Designing a minibinder against a Maribellus cyclase

The site on this cyclase from Maribellus mixes hydrophobic side chains from helices and strands with charged residues and a glycine-containing loop. A binder has to cover the nonpolar surface while accommodating the polar groups around it. Every structure and outcome here is computed, and no binding has been measured.

Target sequence, possibly one domain of the protein: MIASFVKHKVDNFEAWKKVYEEFSKVRKEKGVIGASVLQEISDPETVIVVHEFDNLDVASRFFESEELKNAMKNAGVQGQPEIWIGNVKERTPF

Starting binder, 89 residues: GKIKEYRLRIEKTDGSELVITIAIDLDENDFYEIFSVYVYVIILQLGTDENLTKEDRKEVADFLEEIAEDLGIDDPRAKEAIREFEEQQ

Co-folded model of the target and the binder:
Amino acid sequence: MIASFVKHKVDNFEAWKKVYEEFSKVRKEKGVIGASVLQEISDPETVIVVHEFDNLDVASRFFESEELKNAMKNAGVQGQPEIWIGNVKERTPF
Amino acid sequence: GKIKEYRLRIEKTDGSELVITIAIDLDENDFYEIFSVYVYVIILQLGTDENLTKEDRKEVADFLEEIAEDLGIDDPRAKEAIREFEEQQ
């Protein structure tokens, strides 16, 4: 299982979140099997989006998709992405 | 594992700095696919950045293509996506 972490700045968190929520069905259809949205504690316009996928090929298809590209045009994302991709070695759901 | 790191710095039109860092573990069997995911996420995020000039986009595209060449990666879909990103204005 693969997790991607993408940190980026947005113009407005609530506006971005609305576009993100409207994309929920497409995320499921494109193979996202888990998702978390984090708002940085000290900066409300910094978002960390966590997506989980079965494998790297599924992740690649999601990130290359035209549907995602179109959603991003409307989301108000700025600037400088920071990206981490890793294998999920352990999850503890306490 | 053997880590190879690539970094690009670009001063954007608003005076802020774009820094791209890609670290690839060459001992991972799937590093080709990992690089492709980096490419797609990077060009997706930067494709909406109004503070990048056409010259800045070319510099990012060249950086990504040089990494692919250095690693021996032949991914036509990623290559096409990079070229499309470069041509946006």
């Amino acid at each position: 299982m693969i997790a991607s972490f993408v940190k980026h700045k947005v113009d407005n968190f609530e506006a971005w979140k609305k576009v993100y929520e409207e994309f929920s069905k497409v995320r499921k259809e494109k193979g996202v099997i888990g998702a978390s949205v984090l708002q940085e504690i000290s900066d409300p316009e910094t978002v960390i989006v966590v997506h989980e996928f079965d494998n790297l090929d599924v992740a690649s298809r999601f990130f290359e998709s035209e549907e995602l590209k179109n959603a991003m045009k409307n989301a108000g994302v700025q600037g400088q992405p920071e990206i981490w991709i890793g294998n999920v070695k352990e999850r503890t759901p306490f | 594992g053997k880590i190879k790191e690539y970094r690009l710095r670009i001063e954007k039109t608003d005076g802020s700095e774009l820094v791209i860092t890609i670290a690839i573990d060459l001992d991972e069997n799937d590093f080709y696919e990992i690089f492709s995911v980096y490419v797609y996420v990077i060009i997706l995020q930067l494709g909406t950045d109004e503070n990048l000039t056409k010259e800045d986009r070319k510099e990012v595209a060249d950086f990504l293509e040089e990494i692919a060449e250095d690693l021996g990666i032949d991914d036509p879909r990623a290559k096409e996506a990079i070229r499309e990103f470069e041509e946006q204005q």

The binder initially lays its first helix across target Leu56, Phe63, Met72, Ile83 and Ile85, while Arg77 in its third helix pairs with target Glu64. All edits are to the binder, and each trial is built on and compared with the running best.

Trial 1. In our computational screen, D30E with E33K is predicted to strengthen binding greatly. Binder residue 30, in a loop, and residue 33, in the first helix, both keep their contact with target Leu56, and Lys33 adds a salt bridge to target Asp57. Swapping an acid for a base beside that aspartate is the likely benefit, though the edits are not tested separately. Both are carried forward.

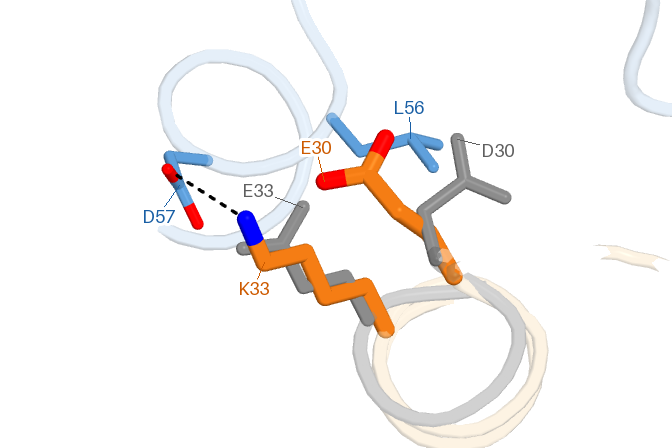
E33K and D30E beside target Leu56 and Asp57, with old side chains in gray, new ones in orange and target residues in blue. These views use one predicted model apiece and draw its polar contacts as dashes; the text goes by what most predictions agree on, which may be fewer bonds.

Trial 2. It would seem from the model that S36R with L44Q leaves affinity lower. In the first helix, binder Arg36 forms a salt bridge to target Asp57 where serine had no steady contact. Binder Gln44 keeps leucine's contacts with target Leu68 and Lys69 and hydrogen-bonds to the Phe63 backbone, but loses Met72. The lost hydrophobic contact may outweigh the polar gains. Neither edit is kept.

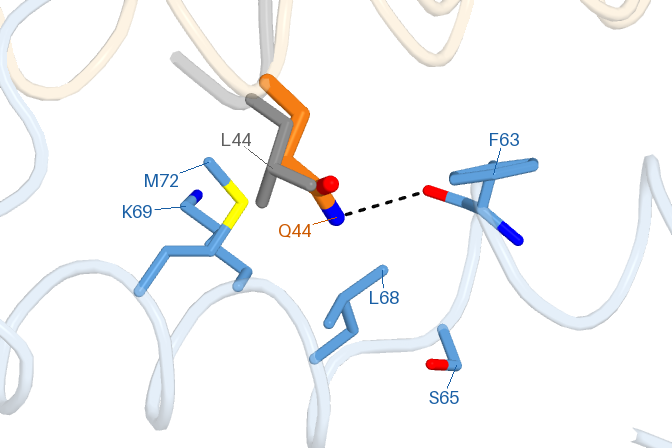
L44Q with target Phe63, Ser65, Leu68, Lys69 and Met72.

Trial 3. In the presence of Q45I, predicted binding appears enhanced. Binder Gln45, in the first helix, lies against target His8 and Pro81 and hydrogen-bonds to the Gln80 backbone. Isoleucine gives up the bond but still meets both rings, which suggests that a nonpolar side chain suits this spot better than an amide. The edit joins the running best.

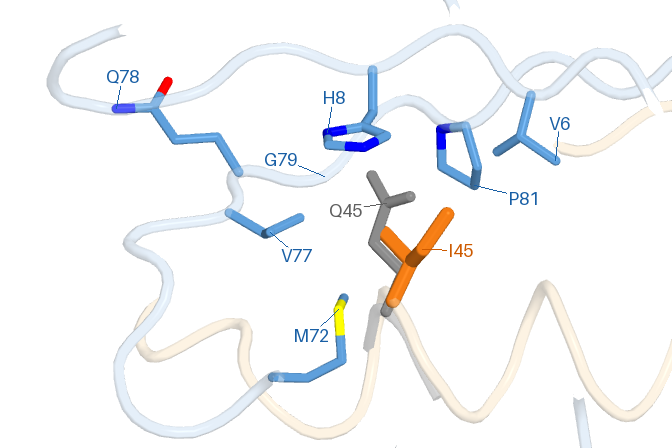
Q45I among target Val6, His8, Met72, Val77, Gln78, Gly79 and Pro81.

Trial 4. The combination of V37Y, Y40K, V41L and I45F is predicted to weaken binding greatly. The original binder residues cover the middle of the site, including target Val6, His8, Phe63 and Ile85. The variant cannot be placed reliably, so its contacts are unknown. Enlarging three side chains may crowd the interface, but no single edit can be blamed, and all are dropped.

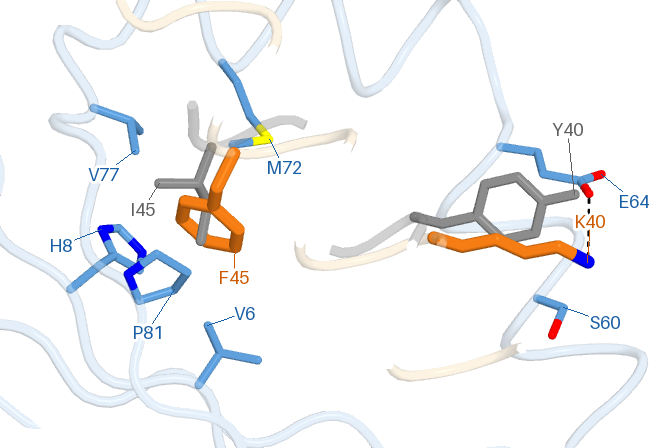
I45F and Y40K with target Val6, His8, Ser60, Glu64, Met72, Val77 and Pro81.

Trial 5. It would seem that Y40L lowers computed affinity. Binder Tyr40, in the first helix, rests against target Ser60, Phe63 and Glu64 and hydrogen-bonds to the glutamate. Leucine reaches the same residues but has no hydroxyl for the bond, a plausible cost in this design. Tyrosine stays.

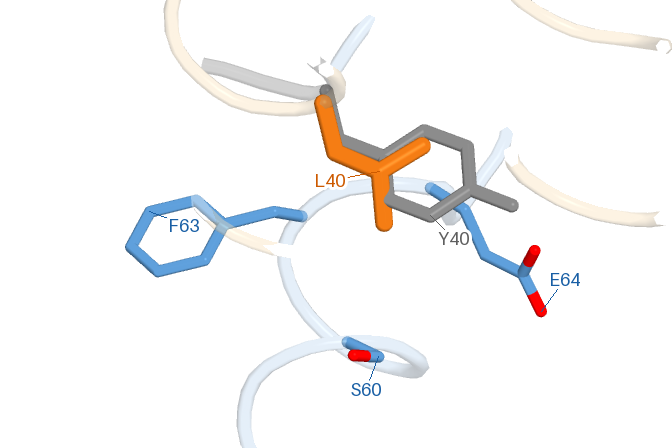
Y40L against target Ser60, Phe63 and Glu64.

Trial 6. With Y38K, modelled binding appears enhanced. Binder Tyr38, in the first helix, covers the target's strand residues Ile83 and Ile85, whereas lysine touches only Ile85. Elsewhere, binder Val37 gains target Ala59 and binder Ile45 gains target Val77. Removing the bulky ring may let the helix settle more closely, although the contacts do not establish this. The edit is carried forward.

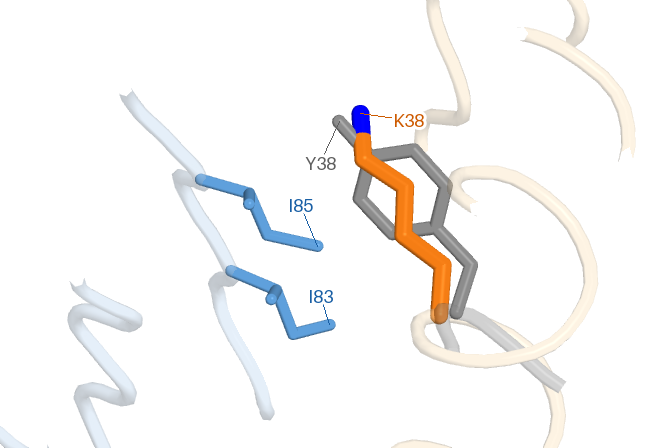
Y38K beside target Ile83 and Ile85.

Trial 7. In our screen, L44Q alone is predicted to weaken binding. Binder Gln44 hydrogen-bonds to the backbone of target Phe63 and Ser65 and retains Lys69 and Met72, but loses Leu68. With the edit isolated, it appears that backbone bonds do not repay the loss of leucine's nonpolar fit between these side chains. Leucine stays.

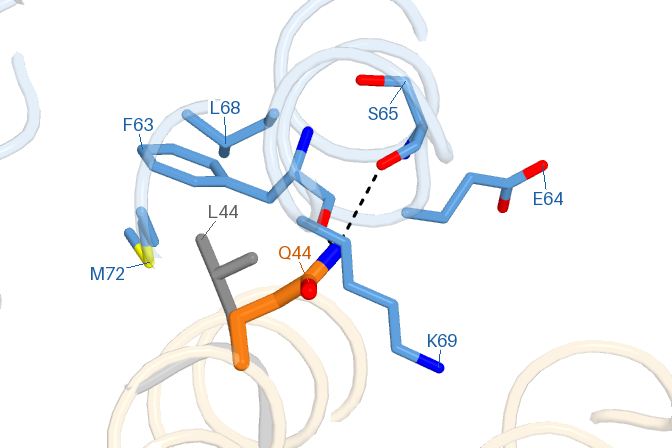
L44Q with target Phe63, Glu64, Ser65, Leu68, Lys69 and Met72.

Trial 8. It would seem that L44Q with E86A leaves predicted affinity lower. Binder Gln44 again trades target Leu68 for backbone hydrogen bonds. Binder residue 86, in the third helix, has no lasting contact as either glutamate or alanine, so the glutamine probably accounts for the decline. Neither edit is kept.

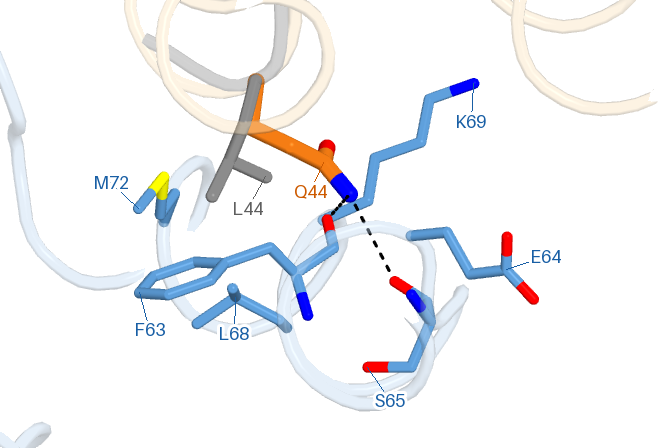
L44Q near target Phe63, Glu64, Ser65, Leu68, Lys69 and Met72.

Trial 9. In the presence of V37A, L44Q, I45S and R77K, computed binding appears greatly diminished. Binder Ala37 keeps target Phe63 but loses Ala59, Ser60 and Ile85. Binder Ser45 keeps target Pro81 but loses His8, Val77 and Gly79. Binder Gln44 loses target Leu68, while binder Lys77 preserves the salt bridge to target Glu64. Stripping nonpolar surface along the helix is the likely cause, and the set is discarded.

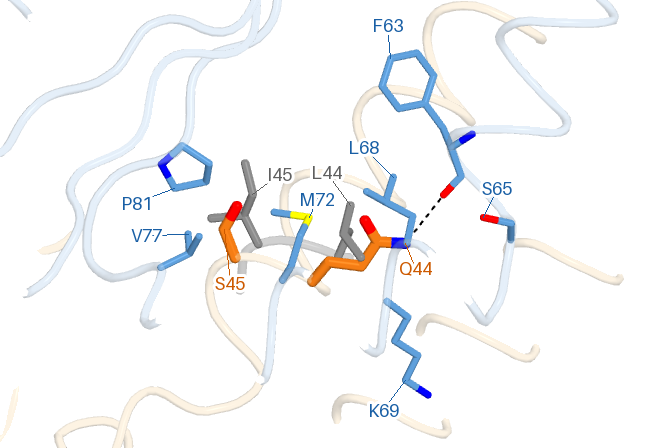
I45S and L44Q with target Phe63, Ser65, Leu68, Lys69, Met72, Val77 and Pro81.

Trial 10. Together, I34L, K38R, Y40N and R77K are predicted to weaken binding greatly. Binder Leu34 adds target Ile85 to its Leu56 contact, but binder Arg38 only grazes target Ile83 and Ile85. Binder Asn40 loses target Ser60 and the hydrogen bond to Glu64, and binder Lys77 no longer forms a salt bridge with that glutamate. Losing both polar links to it may matter, though the causes cannot be separated. None is kept.

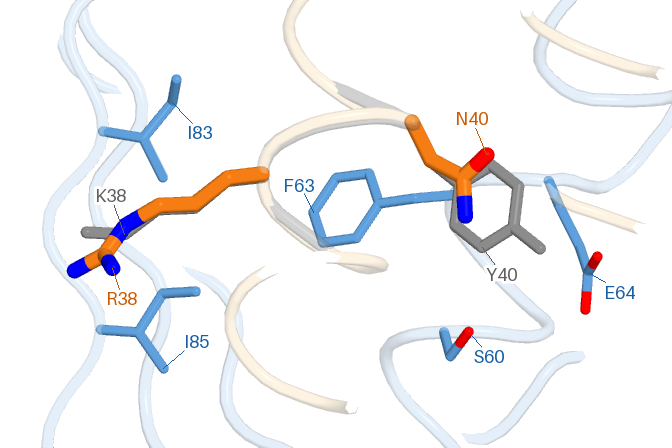
Y40N and K38R with target Ser60, Phe63, Glu64, Ile83 and Ile85.

Trial 11. It would seem that Y40L, now on a binder carrying Lys38, leaves predicted affinity about where it was. Binder Leu40 touches target Ser60 and Glu64 but loses Phe63 and the hydrogen bond. The contacts do not explain why this costs less than in trial 5, but the tyrosine's bond looks dispensable here. The running best is unchanged.

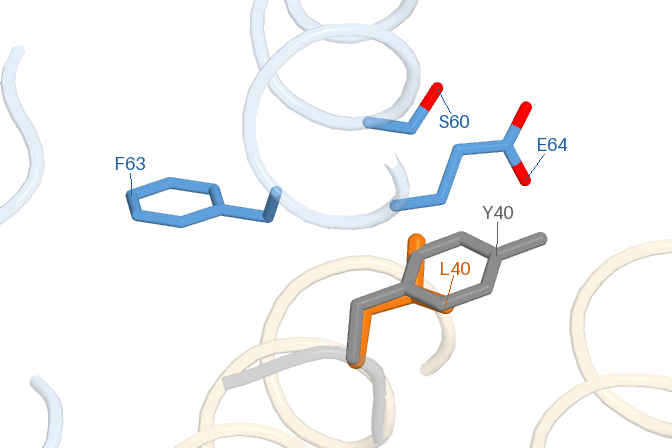
Y40L beside target Ser60, Phe63 and Glu64.

Trial 12. With I10L and L44Q, modelled binding appears diminished. Binder residue 10, in the first strand, makes no steady target contact before or after. Binder Gln44 bonds to the backbone of target Phe63 and Ser65 and keeps Lys69, but loses both Leu68 and Met72, again suggesting a need for a hydrophobic side chain. Both edits are dropped.

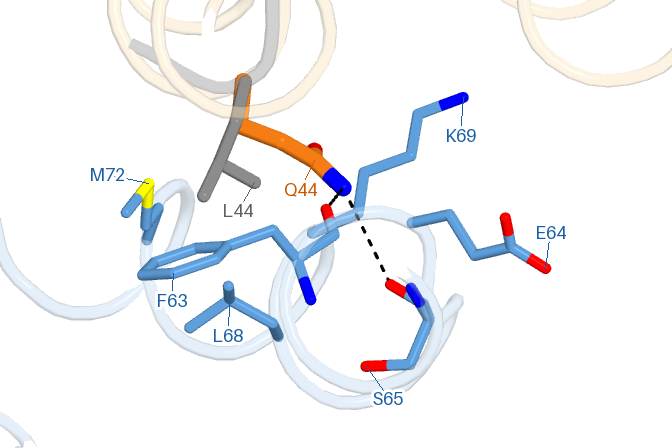
L44Q among target Phe63, Glu64, Ser65, Leu68, Lys69 and Met72.

Trial 13. In our screen, E30G, Y40L, D49K and E84M together are predicted to weaken binding greatly. Beforehand, binder Glu30 touches target Leu56, binder Asp49 brushes target Gly79 from a loop, and binder Glu84 in the third helix lies near the like charge of target Glu66. The variant has no dependable modelled position, so contacts cannot explain the result. Y40L was tolerated alone on this design, which points to the other edits or the combination. All are discarded.

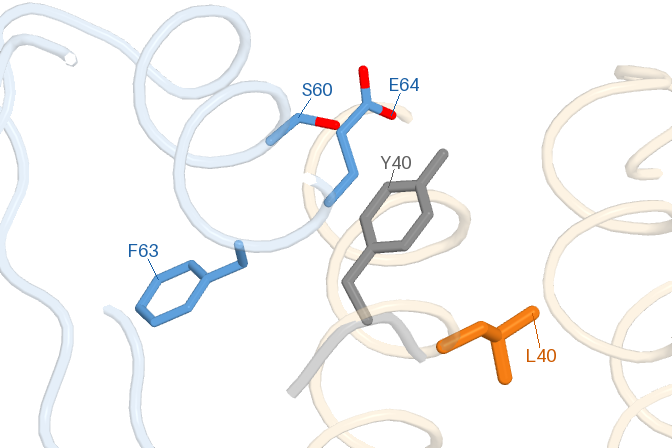
Y40L with target Ser60, Phe63 and Glu64, shown with the variant laid onto the earlier design's pose.

Trial 14. It would seem that E17G leaves computed affinity essentially where it was. Binder residue 17, in the second strand, hydrogen-bonds to target Gln80 through its own backbone. Glycine does this too, which probably explains why the side chain matters little. Glu17 stays.

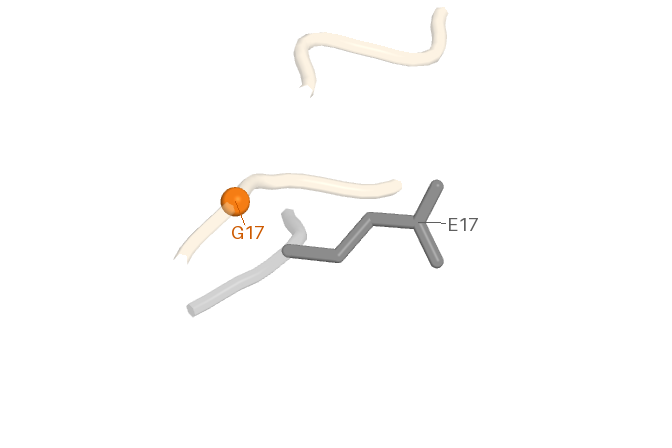
E17G, with no target residue close enough to be drawn.

Trial 15. In the presence of S36R, Y40L, T48A and E80K, predicted binding appears enhanced. Binder Arg36 adds a salt bridge to target Asp57, and binder Leu40 covers target Ser60, Phe63 and Glu64 without tyrosine's hydrogen bond. Late in the first helix, binder Ala48 keeps target Met72 and replaces threonine's bond to the Val77 backbone with a nonpolar contact. Binder Asp49 now meets target Gln78 and bonds to the Gly79 backbone, while binder residue 80 stays clear of the target. The added charge pair and closer loop contact may both help, but no edit is isolated. All four are carried forward.

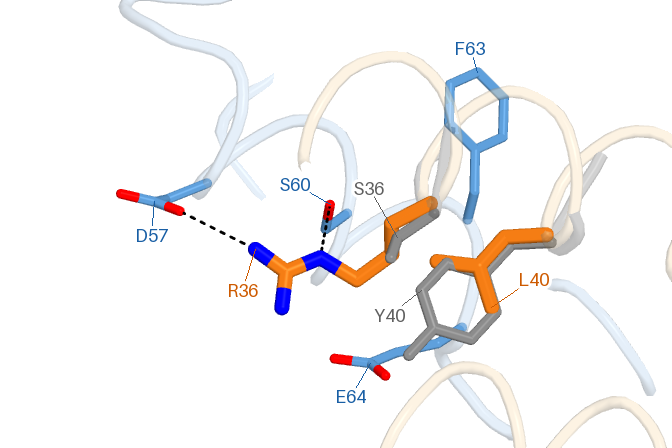
Y40L and S36R with target Asp57, Ser60, Phe63 and Glu64.

Trial 16. A48E is predicted to leave binding about unchanged. Binder Glu48 keeps target Met72 and Val77 and reaches Lys73, though without a salt bridge. Meanwhile, binder Asp49 loses target Gln78 and its bond to Gly79, and binder Leu40 loses target Phe63. Gains and losses may cancel, and alanine stays.

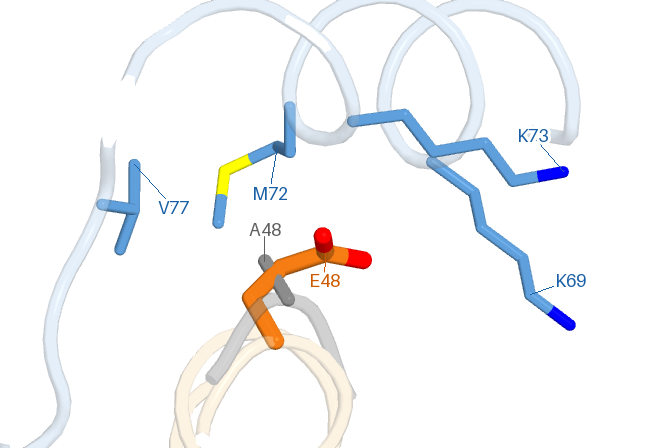
A48E with target Lys69, Met72, Lys73 and Val77.

Trial 17. It would seem that V41I leaves predicted affinity far lower. Binder Val41, midway along the first helix, nestles among target Val6, Phe63 and Ile83, whereas isoleucine holds no steady contact. The binder shifts, its Lys33 leaving target Leu56 and Asp57 and its Glu17 losing the bond to target Gln80. The pocket apparently has no room for an extra carbon. Valine stays.

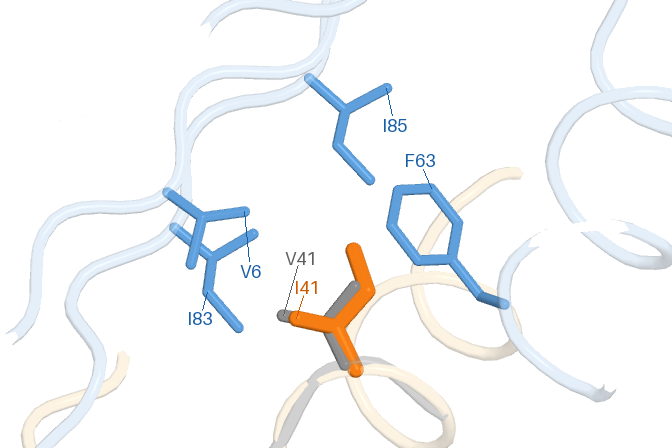
V41I with target Val6, Phe63, Ile83 and Ile85.

The best design overall comes from trial 15 and carries D30E, E33K, S36R, Y38K, Y40L, Q45I, T48A and E80K. It is predicted to bind far better than the start, with a confidently modelled interface.

Final sequence: GKIKEYRLRIEKTDGSELVITIAIDLDENEFYKIFRVKVLVIILILGADENLTKEDRKEVADFLEEIAEDLGIDDPRAKKAIREFEEQQ

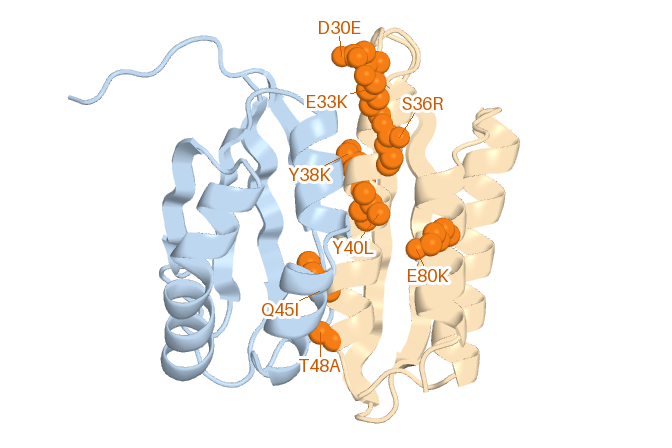
The whole final complex, with the target in pale blue, the binder in pale orange and side chains that differ from the start as orange spheres.

Against this target, the predictions favor a helix with a closely fitted hydrophobic face. On the binder, that means valine at 41 for target Val6, Phe63 and Ile83, leucine at 44 for target Leu68 and Met72, and isoleucine at 45 for target His8 and Pro81. Binder Val37 also covers target Phe63 and Ile85, though it is never changed alone.

Around that face, the favored designs put binder Lys33 and Arg36 opposite target Asp57 and keep binder Arg77 opposite target Glu64. Lysine is preferred to tyrosine at binder position 38. Position 40 takes tyrosine or, depending on the rest of the design, leucine. Position 48 accepts alanine or glutamate, and position 17 seems to contribute through its backbone. The predictions argue against extra bulk at 41, glutamine at 44 even when it gains hydrogen bonds, and enlarging or shrinking several central side chains at once.